The target was a BlaI/MecI/CopY family transcriptional regulator from Verrucomicrobiae.

Target sequence: MAGKPASSLTDNEWFLMNIVWELKRCAARDACKLAEERHGWAASTTKTYLSRLVEKGRLKATRIGNSFLYEPKSSLGASLREAADQLLEKMPGAFGGPLLAYMIGKTPLGADDVAALRKVLEEAEDDPDDGGGRP

Starting minibinder: DKKIRKKLKRLIKIIIKLLKAMYEIEGNRDLFRLIQLLKQLEKDDDEDYEDMYKFLKKFLKRFIKKLQ

Every structure here was computed, and every verdict on binding is a prediction drawn from a modeled interface, not a measurement.

## Mutant 1

We began with p.Lys17Ile/p.Phe63Tyr, and predicted binding was unchanged. In the binder's first helix, Lys17 had made a salt bridge to target Asp113 and a hydrogen bond to the backbone of Pro108. Isoleucine could do neither, but it rested against target Thr107 and Leu109, while binder Lys13 took over the bridge, perhaps compensating. In the third helix, Tyr63 kept target Met91 and traded Met103 for Leu87.

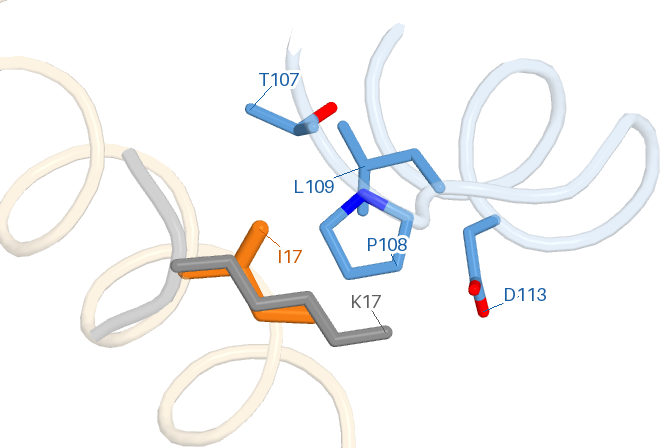
p.Lys17Ile near target Thr107, Pro108, Leu109 and Asp113, with the old side chain gray, the new one orange and the target blue. Throughout, dashed lines are the polar contacts of just the one model drawn; the description keeps to bonds found in a majority of the models.

## Mutant 2

With p.Leu18Val/p.Leu37Arg/p.Lys57Phe, predicted affinity fell. In the second helix, binder Leu37 had nestled against target Trp14, Trp21 and Leu80. Arginine reached them too, but brought a charge into greasy surroundings. The shorter Val18 only grazed target Thr107, and Phe57 gave up a salt bridge to target Glu123. Any of these could have been the cost.

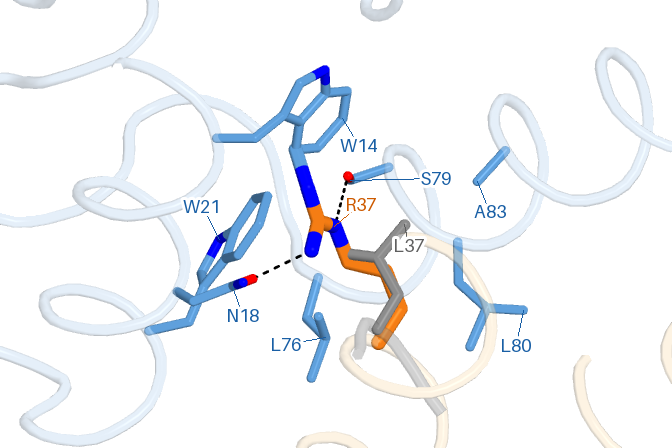
p.Leu37Arg among target Trp14, Asn18, Trp21, Leu76, Ser79, Leu80 and Ala83.

## Mutant 3

The combination p.Arg10Phe/p.Lys17Leu/p.Leu31Asn scored about level with the start. Binder Phe10 spread across target Asp113, Ala116 and Leu117, whereas Asn31 nearly let go of target Leu87. Leu17 replaced lysine's polar bonds with packing along target Thr107 to Leu109, and binder Lys13 again picked up Asp113. Gains and losses may have canceled.

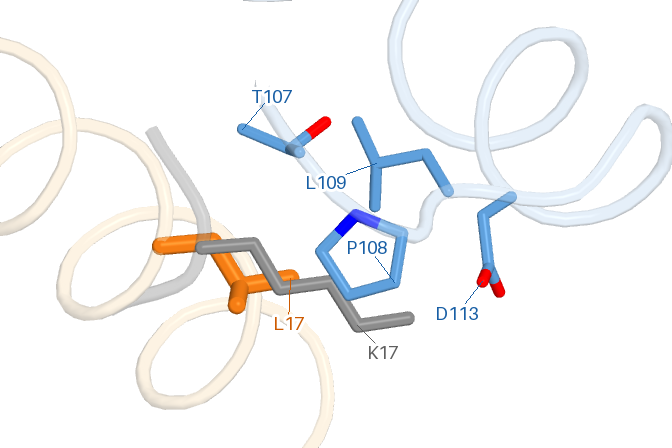
p.Lys17Leu beside target Thr107, Pro108, Leu109 and Asp113.

## Mutant 4

Next came p.Lys17Pro/p.Asp51Glu/p.Gln68Met, which left predicted affinity where it was. Even proline, usually awkward in a helix, sat against target Thr107 and Leu109, so the polar bonds of binder Lys17 looked dispensable. Glu51 stayed at the fringe of target Arg81, and the terminal Met68 touched target Leu100 just as glutamine had.

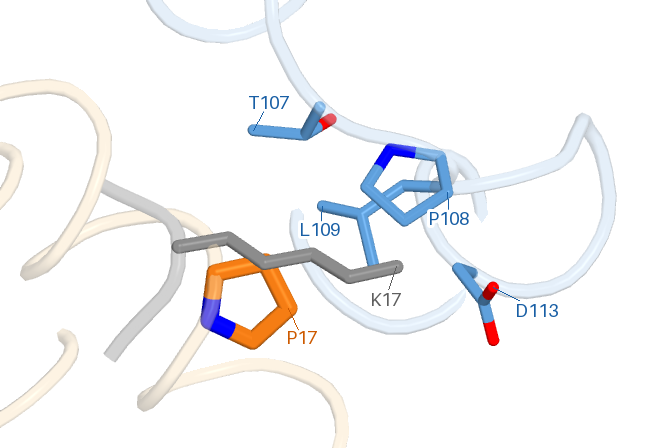
p.Lys17Pro with target Thr107, Pro108, Leu109 and Asp113.

## Mutant 5

The pair p.Met22Gln/p.Glu24Gln was expected neither to help nor to hurt. Binder Met22, in the first helix, had leaned on target Met91, Phe95 and Met103, and glutamine retained only Met103. The contacts did not explain why that loss was tolerated. Binder Glu24 had scarcely reached target Lys106, so it had little to lose.

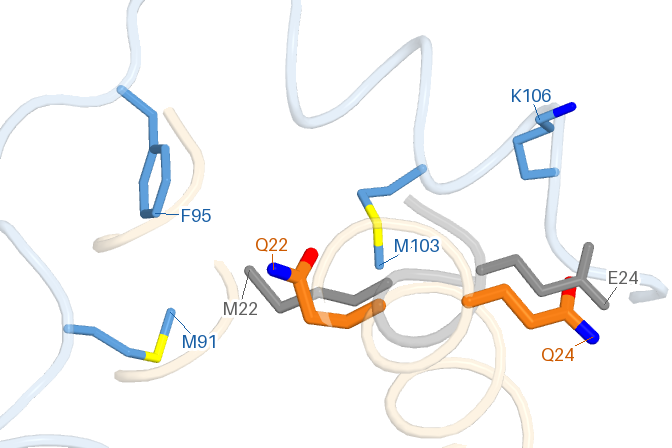
p.Met22Gln/p.Glu24Gln facing target Met91, Phe95, Met103 and Lys106.

## Mutant 6

For p.Leu56Ile/p.Arg62Gln, both in the third helix, predicted binding held steady. Binder Gln62 lost arginine's salt bridge to target Asp85 but still lay against Leu88, suggesting that the charge was not essential. Ile56, like the leucine before it, merely brushed target Leu80.

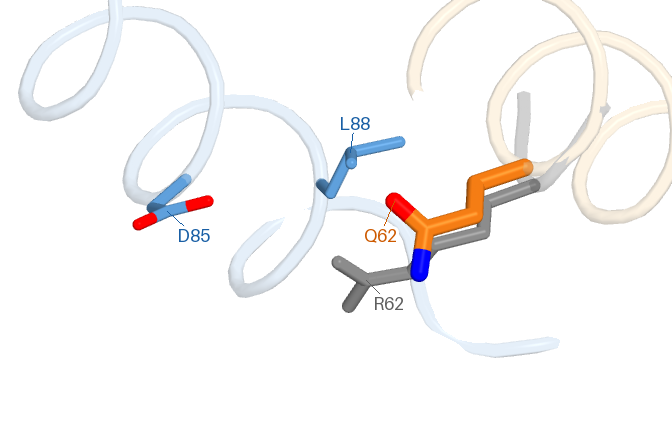
p.Arg62Gln next to target Asp85 and Leu88.

## Mutant 7

The mutant p.Met22Ala/p.Asp46Glu/p.Leu60Phe also tied with the start by the score. Binder Ala22 held on to target Met103 alone, and Glu46, in the loop after the second helix, preserved the salt bridge to target Lys24. The larger Phe60 added target Leu121 to its contact with Leu117, without a net benefit. The starting sequence remained the best design so far.

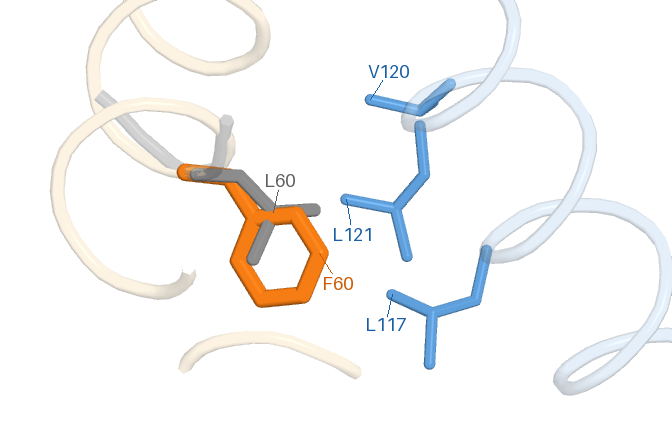
p.Leu60Phe against target Leu117, Val120 and Leu121.

## Mutant 8

With p.Arg33Gln/p.Leu37Gly, predicted affinity increased. Binder Gln33 kept arginine's hydrogen bond to the backbone of target Leu9 and its packing on Trp14, and added a backbone hydrogen bond with Trp14. Gly37, by contrast, surrendered most of leucine's packing. Removing bulk may have let the second helix settle differently, since binder Gln36 now met target Phe15, and binder Lys43 paired with target Glu22. Neither replacement was tested alone, and both were carried forward.

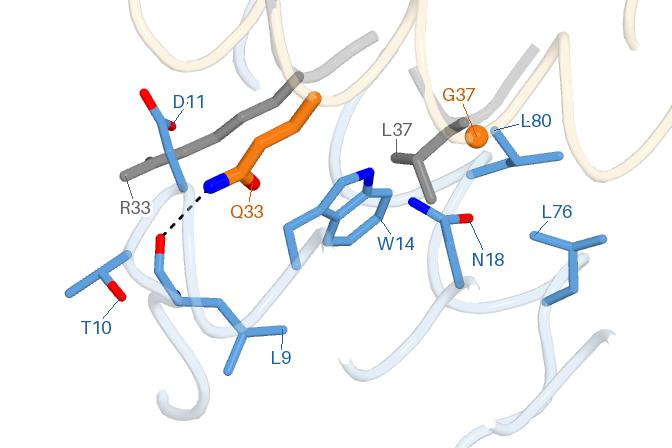
p.Arg33Gln/p.Leu37Gly near target Leu9, Thr10, Asp11, Trp14, Asn18, Leu76 and Leu80.

## Mutant 9

On that background, p.Asp30Tyr/p.Leu34Met improved predicted binding again. Binder Tyr30 gave up a salt bridge to target Lys90, but its ring lay across Gln86, Leu87 and Lys90. One turn along, binder Leu34 had touched only target Ala84, whereas the longer, flexible methionine also reached Leu80 and Ala83. Broader coverage of this target helix probably accounted for the gain, and the pair joined the best design so far.

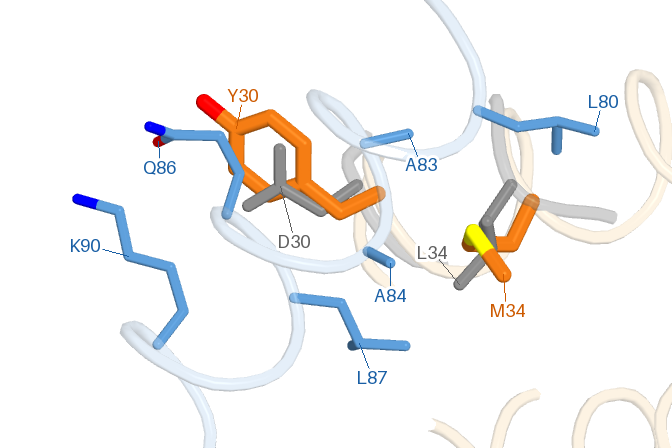
p.Asp30Tyr/p.Leu34Met along target Leu80, Ala83, Ala84, Gln86, Leu87 and Lys90.

## Mutant 10

Predicted affinity fell sharply with p.Arg10Ala/p.Phe63His. Binder Phe63 had sat against target Met91 and Met103, and histidine shifted to Leu88 and Phe95. Since tyrosine had been tolerated here, a smaller, more polar ring may have suited the methionines poorly. Ala10 lost what was then only a faint contact, though binder Lys17 also lost its hydrogen bond to target Pro108, so the first helix may have contributed.

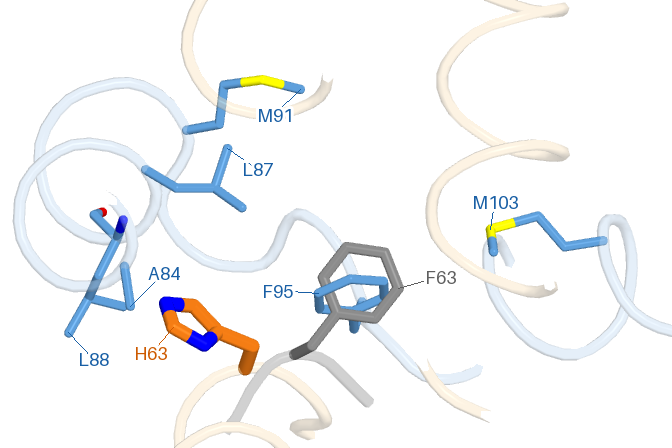
p.Phe63His among target Ala84, Leu87, Leu88, Met91, Phe95 and Met103.

## Mutant 11

The mutant p.Ile14Met/p.Phe55Tyr was inferior by the score. In the third helix, binder Tyr55 gained hydrogen bonds to target Asp85 and the backbone of Arg81, but left Leu80. Met14 moved from target Asp113 to Ala116 and Leu117, and binder Lys43 lost its bridge to target Glu22. The new hydrogen bonds apparently did not repay the lost contacts and the cost of shedding water.

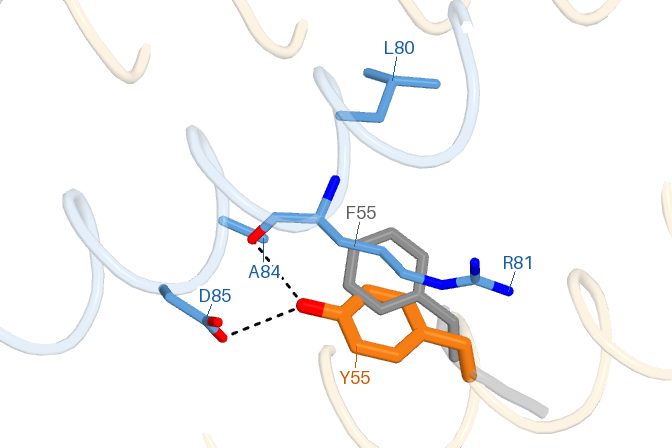
p.Phe55Tyr beside target Leu80, Arg81, Ala84 and Asp85.

## Mutant 12

We then saw p.Arg29Ser/p.Met52Leu/p.Lys66Tyr, which was expected to hurt. Near the end of the third helix, binder Lys66 had hydrogen-bonded to the backbone of target Leu88 and Met91. Tyrosine packed there and on Pro92, but without those bonds. Leu52 loosened its hold on target Gly77, and Ser29 lost a marginal contact with target Asp11. The blame could not be assigned to one replacement.

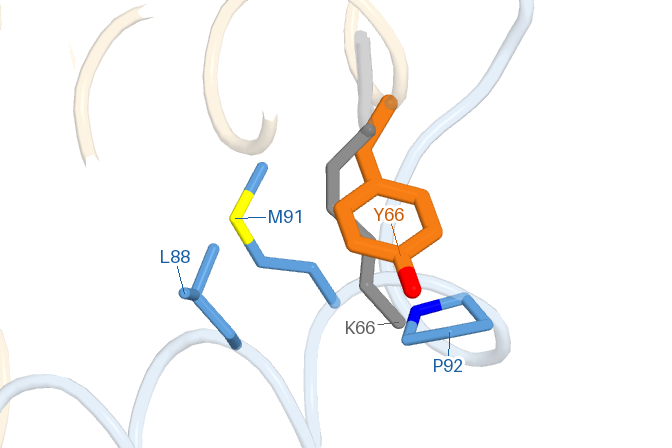
p.Lys66Tyr with target Leu88, Met91 and Pro92.

## Mutant 13

Predicted affinity rose with p.Leu31Val/p.Phe32Lys/p.Gln33His. Binder Phe32 had rested on target Asp11 and Phe15, and lysine instead formed a salt bridge with Asp11. His33 let go of target Leu9, but hydrogen-bonded to Asp11, packed on Trp14 and restored the backbone hydrogen bond with it. Val31 maintained the contact with target Leu87. A better match to the acidic Asp11 was a plausible explanation, and all three entered the best design so far.

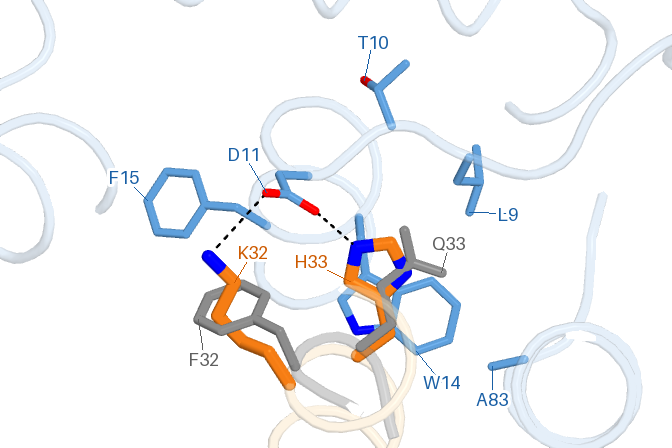
p.Phe32Lys/p.Gln33His near target Leu9, Thr10, Asp11, Trp14, Phe15 and Ala83.

## Mutant 14

After p.Gly37Ser/p.Arg62Pro, predicted binding was greatly reduced. Binder Pro62 lost both target Asp85 and Leu88. Glutamine had done without the salt bridge, so the lost packing, or proline's distortion of the third helix, seemed likelier causes. Ser37 pressed on target Leu80 where glycine had left room, and may have displaced binder Leu41, which lost that same partner.

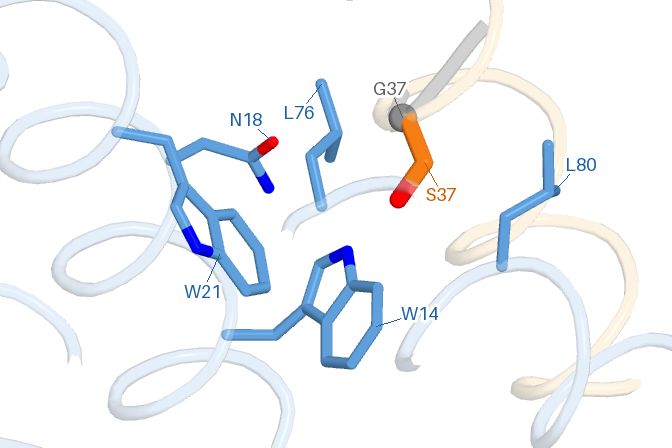
p.Gly37Ser facing target Trp14, Asn18, Trp21, Leu76 and Leu80.

## Mutant 15

For p.His33Arg/p.Gln36Asn/p.Glu47Ile, predicted affinity decreased steeply. Binder Arg33 formed a salt bridge with target Asp11, but binder Lys32 lost its own, and the backbone hydrogen bond with target Trp14 disappeared. The shorter Asn36 no longer reached Trp14. In the loop, Ile47 lost glutamate's hydrogen bond to the backbone of target Gly77, and binder Asp44 and Met52 also came away. Two neighboring regions seemed to have loosened together.

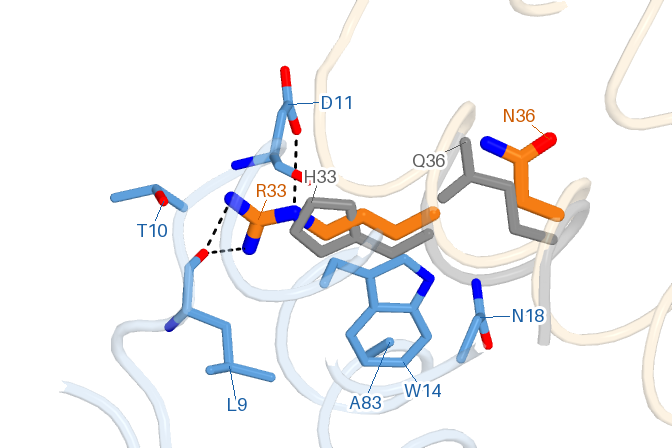
p.His33Arg/p.Gln36Asn near target Leu9, Thr10, Asp11, Trp14, Asn18 and Ala83.

## Mutant 16

Predicted binding was unchanged by p.Ala21Thr/p.Met22Ser. Binder Ala21 had simply touched target Thr107, while threonine hydrogen-bonded to it and reached Met103. Ser22 kept target Met103 and dropped Met91. As with glutamine and alanine earlier, this position appeared to manage without its methionine.

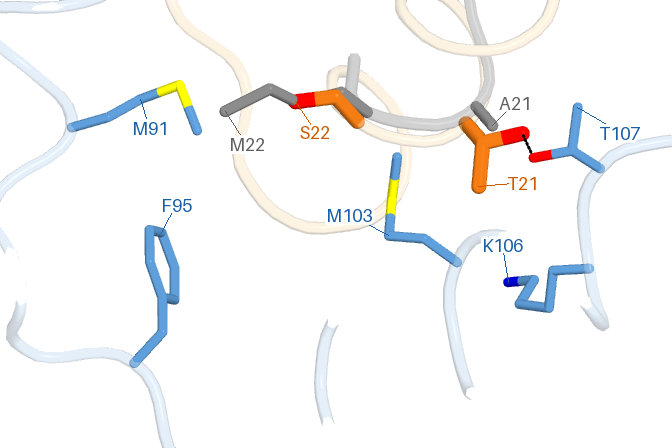
p.Ala21Thr/p.Met22Ser beside target Met91, Phe95, Met103, Lys106 and Thr107.

## Mutant 17

The combination p.Arg10Glu/p.Leu19Glu/p.Tyr30Trp lowered predicted affinity. By now binder Arg10 had engaged target Asp112 and Asp113. Glutamate lost those contacts and was probably repelled by the acidic pair. Binder Glu19 put a charge near target Leu87. Trp30 kept tyrosine's partners and added target Ser8 and Ala83, but any benefit from the larger ring was hidden in the overall loss.

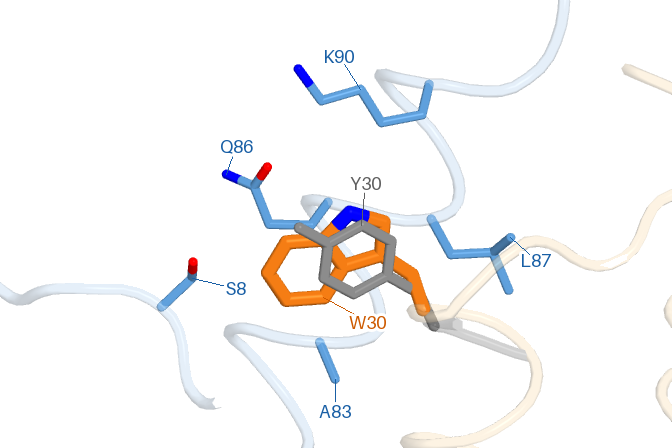
p.Tyr30Trp against target Ser8, Ala83, Gln86, Leu87 and Lys90.

## Mutant 18

With p.Ala21Thr/p.His33Gln, predicted affinity stayed about the same. Binder Thr21 again hydrogen-bonded to target Thr107. Gln33 kept the packing and backbone hydrogen bond with target Trp14, and exchanged Asp11 for the backbone of Leu9. Binder Lys32 lost its salt bridge too, which cautioned us against crediting the earlier gain to Asp11 alone.

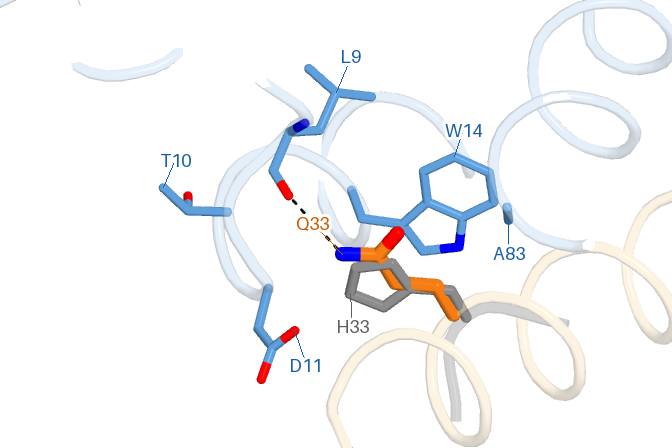
p.His33Gln near target Leu9, Thr10, Asp11, Trp14 and Ala83.

## What the predictions favored

The overall best was mutant 13, far superior to the start by the score and with a confidently modeled interface. It carried p.Asp30Tyr/p.Leu31Val/p.Phe32Lys/p.Gln33His/p.Leu34Met/p.Leu37Gly, all in the second helix.

Final sequence: DKKIRKKLKRLIKIIIKLLKAMYEIEGNRYVKHMIQGLKQLEKDDDEDYEDMYKFLKKFLKRFIKKLQ

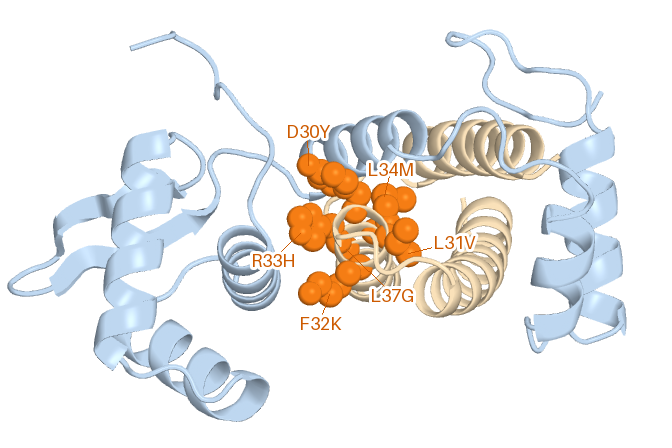
The final complex, with the target pale blue, the binder pale orange and side chains that differ from the start as orange spheres.

So what did this target want? Because replacements came in groups, the answers were inferences. The predictions favored broad hydrophobic coverage of the target helix running from Leu80 to Leu88, with an aromatic ring at binder position 30 and methionine at 34, alongside binder Leu38, Leu41, Phe55 and Phe59. Binder Phe63 and Leu67 carried that packing on to target Met91 and Met103.

Around target Asp11 and Trp14, they favored histidine or glutamine at binder position 33, with lysine at 32, glutamine at 36 and glycine at 37. Binder Glu47 and Lys66 supplied hydrogen bonds to the target's backbone, and mutants lacking either scored lower. Binder positions 17 and 22 were forgiving.

Finally, the predictions argued against an acid at binder position 10, arginine at 37, tyrosine at 55, proline at 62 and histidine at 63. Extra hydrogen bonds or salt bridges did not reliably raise predicted affinity, particularly when hydrophobic packing was lost along the way.